The starting design was a 90-residue minibinder that laid one strand and two helices against its target, a carboxypeptidase regulatory-like domain-containing protein from an unclassified Flavobacterium.

Target sequence: MFRILLFFLISALSFSQTHTITGVISDAINKPLESANIIAKPLQEKANLKFAIEDNKGRYRLELDKGVKYEITVSYIRFVEEILFLEPNSTFATYDFKLKPTG

Starting binder sequence: GRVRLREIEIEAPAGENVMRLRARHDAEEIRREPEALAGAPRRTADNYERNAERLARRLGDDPERAREQIEIAARLYRRIAEKILELARQ

A model of the two together, with the target as the first chain:
Amino acid sequence: MFRILLFFLISALSFSQTHTITGVISDAINKPLESANIIAKPLQEKANLKFAIEDNKGRYRLELDKGVKYEITVSYIRFVEEILFLEPNSTFATYDFKLKPTG
Amino acid sequence: GRVRLREIEIEAPAGENVMRLRARHDAEEIRREPEALAGAPRRTADNYERNAERLARRLGDDPERAREQIEIAARLYRRIAEKILELARQ
Repeated sequence: MFRILLFFLISALSFSQTHTITGVISDAINKPLESANIIAKPLQEKANLKFAIEDNKGRYRLELDKGVKYEITVSYIRFVEEILFLEPNSTFATYDFKLKPTG
Repeated sequence: GRVRLREIEIEAPAGENVMRLRARHDAEEIRREPEALAGAPRRTADNYERNAERLARRLGDDPERAREQIEIAARLYRRIAEKILELARQ
């Protein structure tokens, strides 16, 4: 009885763990593109989007749930949208995105 | 100088789920440049609101739900900006 209850408590804590992805969004000449729209769509049945937050130096931070596959979309007006499919497998990872202008 | 981080966590209901945004900022930067630091999440909120319909259609399966979540996120970004300014007054 108590071992089953403890197992549920441990599982609940593990379920709340997150993985952090950081990086810079830039153009072709490495100029930072601040305030890009960075959205992670989970590939599970429930569609609960995750959103990145940016600092004032153009670096983003995106927190993702452990064990969930995501389609990460990075968009900026007048730039071609970038897409990354990712299943987070470490506590911290860096992904930089370099966007191309639409023309 | 040593880096001391302040963590800001804002949550809101989003349908049956909770939407959460977490920001981490240098405490000295908050004290020194609070308006510049708050400007970034404000601009992000503006961009999401401006682009909400387009982004929702690109995200696919349920555009109305996606638009709602984007608008909630924009409000959370604004609350982060407000919290930055609040912390700067401490």

The binder's second strand and third helix covered the target's Phe51 and Ile53. Its second helix ran across the target's Ser35, Asn37 and Ile39, with salt bridges around the edges. All the structures and outcomes here were computed, so any effect on binding, however believable, remains a prediction.

Round 1 made three substitutions, H25K/N47Q/I80F, and ranked worse than the starting design. The binder's His25 had only grazed the target's Asp55, while Asn47 had hydrogen-bonded to the backbone of target Ser35 and Ile80 had rested against target Ile53. The variant could not be placed reliably on the target, and no single substitution could be blamed.

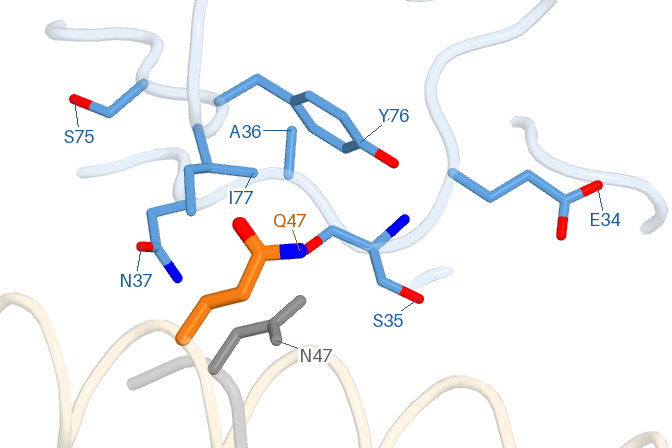
N47Q near the target's Glu34, Ser35 and Asn37, with the old side chain in gray, the new one in orange and target residues in blue. Each close-up shows one of several predicted models, with close polar atoms joined by dashes; some don't hold up in repeat predictions, and the text doesn't count them.

In round 2, L55G also ranked worse. Leu55, on the second helix, had covered the target's Asn37 and Ile39, and without it the binding arrangement became uncertain. Glycine has no side chain to fill that space and tends to loosen helices, either of which may have mattered.

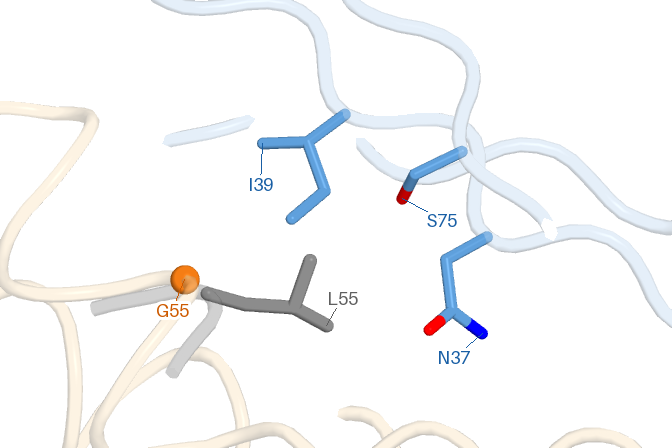
L55G beside the target's Asn37, Ile39 and Ser75.

Round 3 tried I80L, which ranked worse, again without a dependable model of the complex. Leucine is as large and greasy as isoleucine but branches farther from the backbone. The fit against the target's Ile53, or within the binder itself, may therefore have depended on shape.

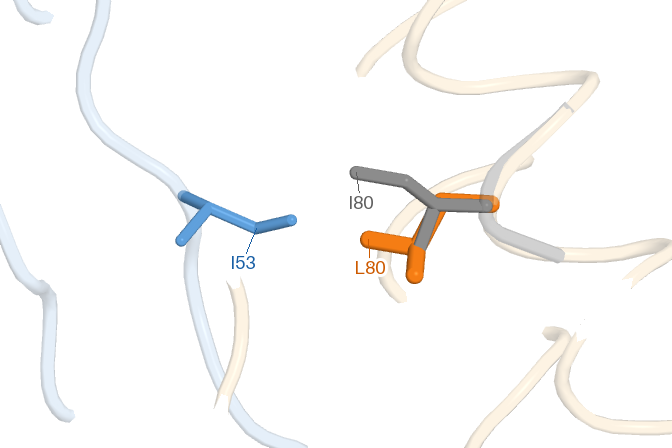
I80L near the target's Ile53, with the variant laid onto the earlier design's pose.

L55K/L59D/Q69E, in round 4, ranked far worse. Both binder leucines had touched the target's Ile39, and Gln69 had lain against target Asn48 and Leu49, hydrogen-bonding to the latter's backbone. No clear placement emerged. Adding three charges along a partly nonpolar surface was probably costly, since charged groups resist giving up their water.

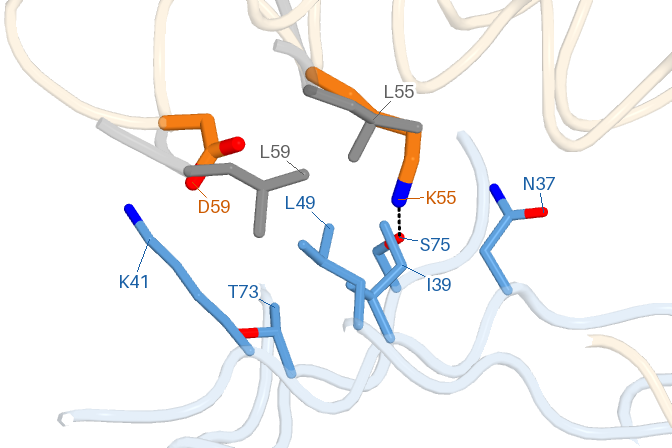
L55K and L59D near the target's Asn37, Ile39, Lys41 and Leu49.

Round 5 reversed a charge on the second strand with R24E, and the ranking hardly moved. Arg24 had sat near the target's Arg61, positive against positive, and glutamate turned that pairing into a salt bridge. Surrounding water may have muted both the repulsion and the attraction. The starting design was kept.

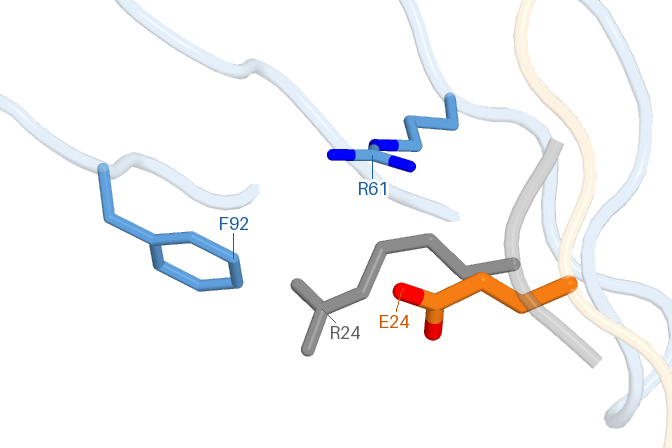
R24E with the target's Arg61 and Phe92.

N17S ranked about the same in round 6 and was not carried forward. Asn17, on the same strand, had leaned against the target's Asn48, and serine hydrogen-bonded to it instead. Either small polar side chain seemed acceptable there.

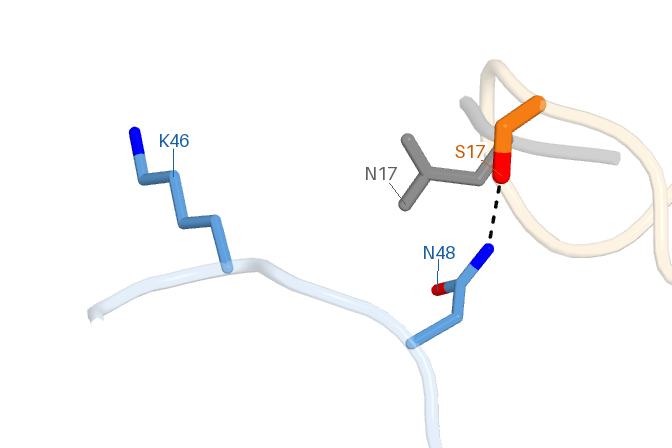
N17S beside the target's Lys46 and Asn48.

In round 7, E33Q left the ranking essentially unchanged and was set aside too. Glu33, in a binder loop, had no lasting contact with the target. Glutamine just brushed the target's Asn56, while the binder's Glu29 lost its hydrogen bond to that residue.

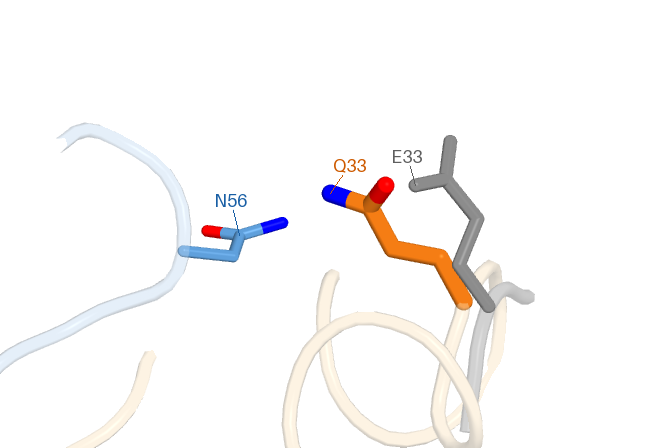
E33Q near the target's Asn56.

Round 8 combined A40I/P41Y/L55Q, all on the second helix, and ranked better. Ala40 had scarcely reached the target's Ser35, whereas isoleucine lay against target Glu34 and Asn56 and made a backbone hydrogen bond to Ser35. Pro41 had made no regular contact, but tyrosine reached the target's Ile53. Gln55 still touched target Ile39, though it did not cover Asn37 as leucine had.

Elsewhere, the binder's Leu21 and Leu37 eased away from the target's Phe51 and Asn56, respectively. Filling space at positions 40 and 41 plausibly outweighed those losses, but the substitutions were not tested separately. All three were carried forward into the best design so far.

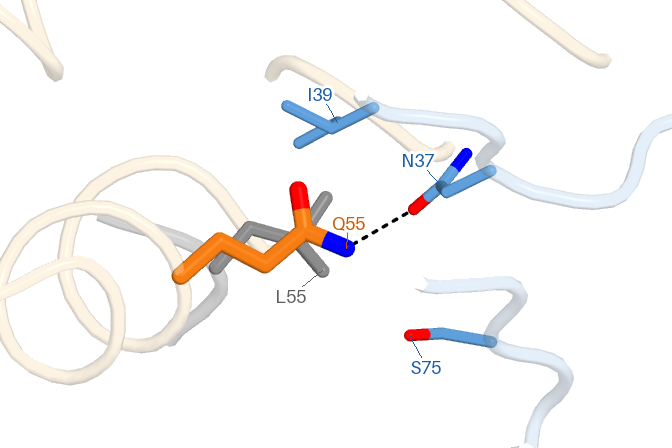
L55Q beside the target's Asn37, Ile39 and Ser75.

Q55F followed in round 9 and ranked worse than that design. Where glutamine had met the target's Ile39, phenylalanine also spread over Asn37 and Ser75, and the binder's Arg24 came up against target Arg61. The extra contact did not explain the decline, though a rigid ring may have suited this partly polar spot poorly.

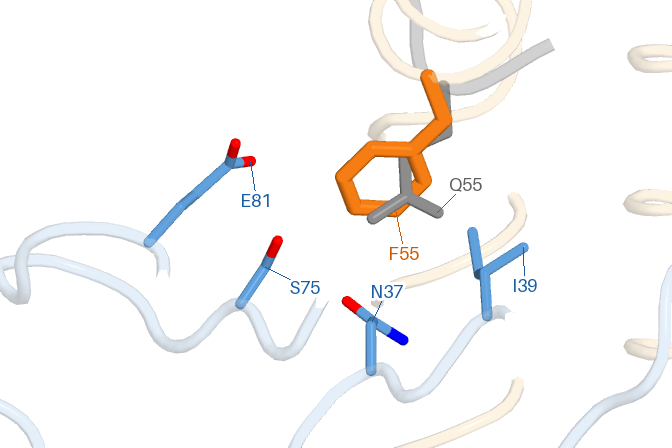
Q55F with the target's Asn37, Ile39, Ser75 and Glu81.

Round 10 brought R43L, which ranked worse. Arg43, on the second helix, had formed a salt bridge with Glu34 in a target loop, and leucine merely rested against neighboring Ser35. That acidic, polar edge apparently preferred a positive partner to a greasy one.

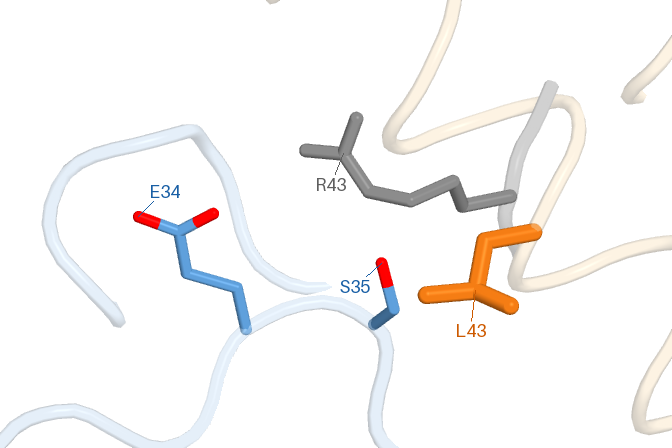
R43L beside the target's Glu34 and Ser35.

With L21D, round 11 ranked roughly level with the best design so far. Leu21 had by then been only skimming the target's Phe51, and aspartate found no regular partner. The binder shifted: its Met19 left Phe51, its Arg22 traded a salt bridge with target Glu63 for contact with Arg61, and its Arg24 moved clear of Arg61's like charge. Gains and losses may have canceled, and Leu21 stayed.

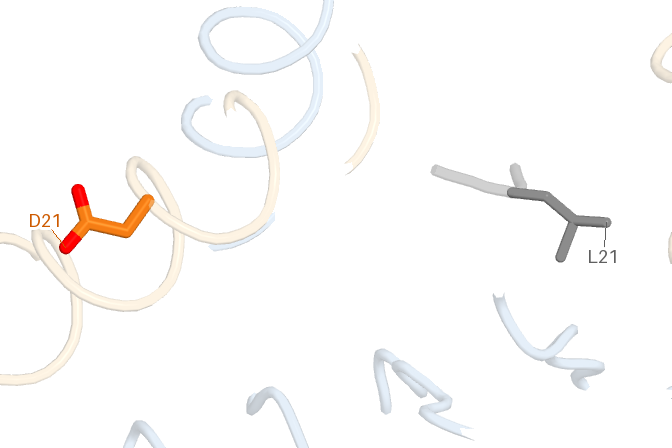
L21D, with the old binder laid onto the new pose and no target residue close enough to draw.

In round 12, I40W ranked worse. Tryptophan kept isoleucine's contacts with the target's Glu34 and Asn56 and added Asp55. However, the backbone hydrogen bond to target Ser35 disappeared, as did the contact between Ser35 and the binder's Thr44. The large ring probably kept the helix from sitting snugly against that loop.

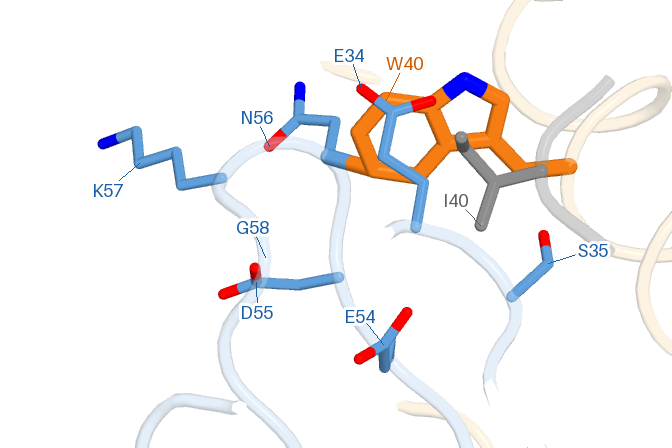
I40W among the target's Glu34, Ser35, Asp55 and Asn56.

Round 13 removed a hydroxyl from the third helix with Y77F, and it ranked about the same. The ring still lay against the target's Phe51 and Ile53 but lost its hydrogen bond to the backbone of Ala52, while the binder's Leu21 regained Phe51. That bond seemed dispensable, though tyrosine was retained.

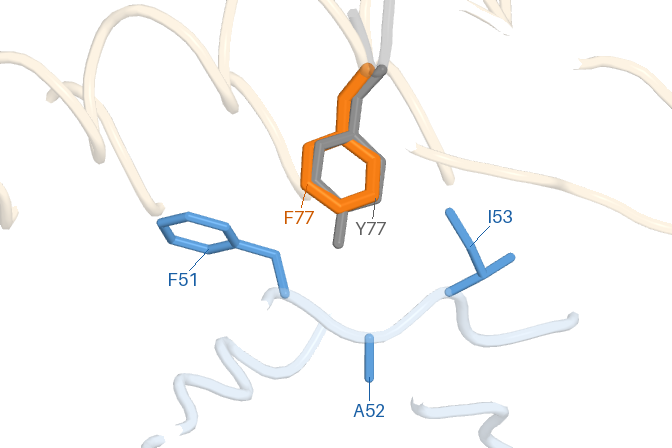
Y77F beside the target's Phe51, Ala52 and Ile53.

R22H ranked worse in round 14. Arg22 had reached from the second strand to form a salt bridge with the target's Glu63. Histidine, shorter and mostly uncharged, held no contact at all. Unlike in round 11, the bridge was lost with no new contact in exchange, which may explain the different result.

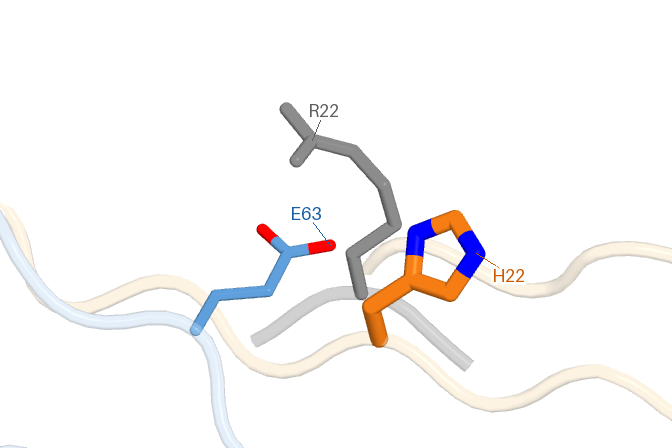
R22H near the target's Glu63.

In round 15, Y48F ranked far better. Tyr48, on the second helix, had nestled among the target's Asn37, Ile39 and Phe51, with a hydrogen bond to the backbone of Ile38. Phenylalanine gave up that bond but kept those three neighbors. On the binder's strand, Leu21 returned to target Phe51, Ala23 met Ile53 and Arg22 gained a backbone hydrogen bond to Arg61, although the binder's Tyr77 left Ile53.

A buried hydroxyl needs room and a well-aligned partner to repay the loss of its water. This one may have cost more than it returned, and removing it perhaps let the binder settle more closely. Y48F joined the best design so far.

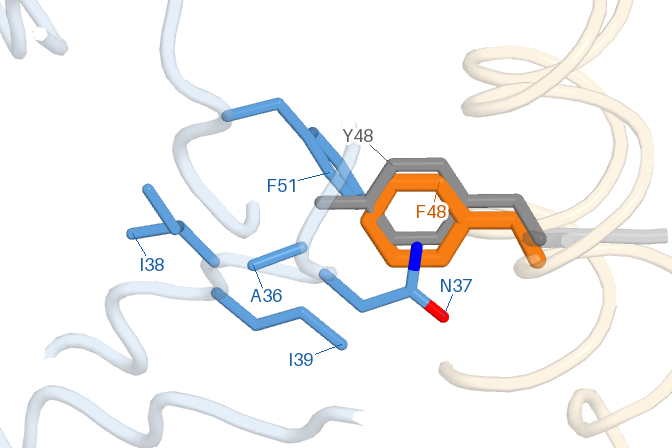
Y48F among the target's Asn37, Ile38, Ile39 and Phe51.

Round 16 tested A14E/N47L/R65W, which ranked far worse. Ala14, on the first strand, had been marginally in touch with the target's Asn48, and glutamate lost even that. Leu47 lay against target Asn37 but lacked asparagine's hydrogen bond to the Ser35 backbone. Arg65, on the third helix, had hydrogen-bonded to target Asn48 and the backbone of Lys46 and Ala47, whereas tryptophan only leaned on Ala47 and Leu49.

The strand contacts gained in round 15 also vanished, though others appeared, including a backbone hydrogen bond between the binder's Val18 and target Asn48. Trading polar anchors for greasy contacts was a likely cause, but the blame could not be divided.

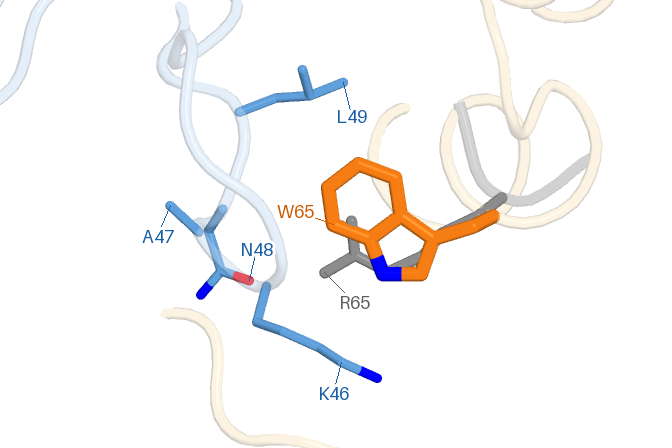
R65W beside the target's Lys46, Ala47, Asn48 and Leu49.

A66Y ranked better in round 17 and was kept. Ala66, on the third helix, had hardly reached the target's Leu49, while tyrosine extended across Lys41, Ala47 and Leu49, apparently filling an open space. The binder's Asp61 regained its salt bridge with target Lys41, and its Arg58 met target Glu81. The binder's Asn17 also hydrogen-bonded to target Asn48 as its Gln69 let go of that residue.

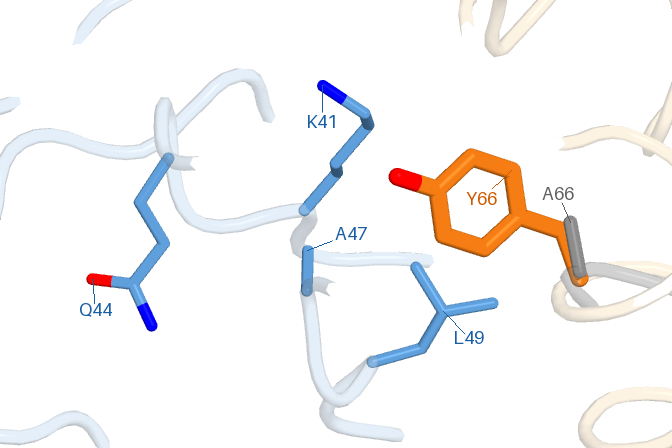
A66Y with the target's Lys41, Gln44, Ala47 and Leu49.

The best design overall carried A40I/P41Y/Y48F/L55Q/A66Y. It ranked far better than the start, and its interface was predicted with confidence.

Final binder sequence: GRVRLREIEIEAPAGENVMRLRARHDAEEIRREPEALAGIYRRTADNFERNAERQARRLGDDPERYREQIEIAARLYRRIAEKILELARQ

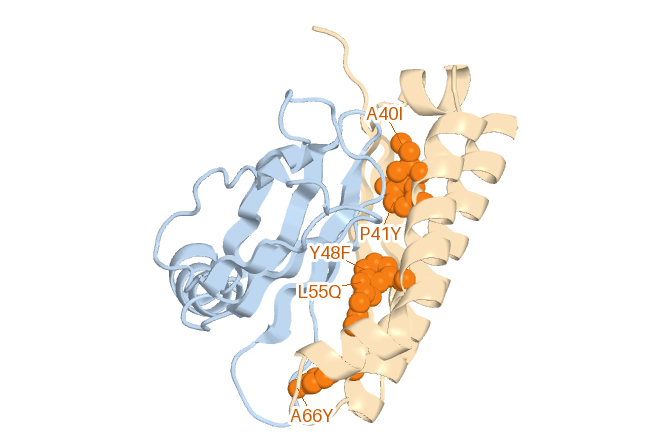
The whole final complex, with the target in pale blue, the binder in pale orange and side chains that differ from the start as orange spheres.

For this target, the predictions favor a nonpolar center over its Ile39, Leu49, Phe51 and Ile53. On the binder, that means phenylalanine rather than tyrosine at 48, a large ring such as tyrosine at 66, and support from Met19, Leu59 and Ile70. Position 77 accepts either tyrosine or phenylalanine. Ile40, Tyr41 and Gln55 are favored as a set, and isoleucine is preferred to leucine at 80.

Around that center, the predictions favor long, positive side chains at binder positions 22 and 43, facing the target's Glu63 and Glu34. The binder's Asn47 and Arg65 look worth keeping for their hydrogen bonds to target loops, although neither was changed alone. They argue against tryptophan at 40, glycine or phenylalanine at 55, and clustered new charges near the target's Ile39 and Leu49. Added bulk appears most useful where it fills a gap without disturbing the polar contacts already in place.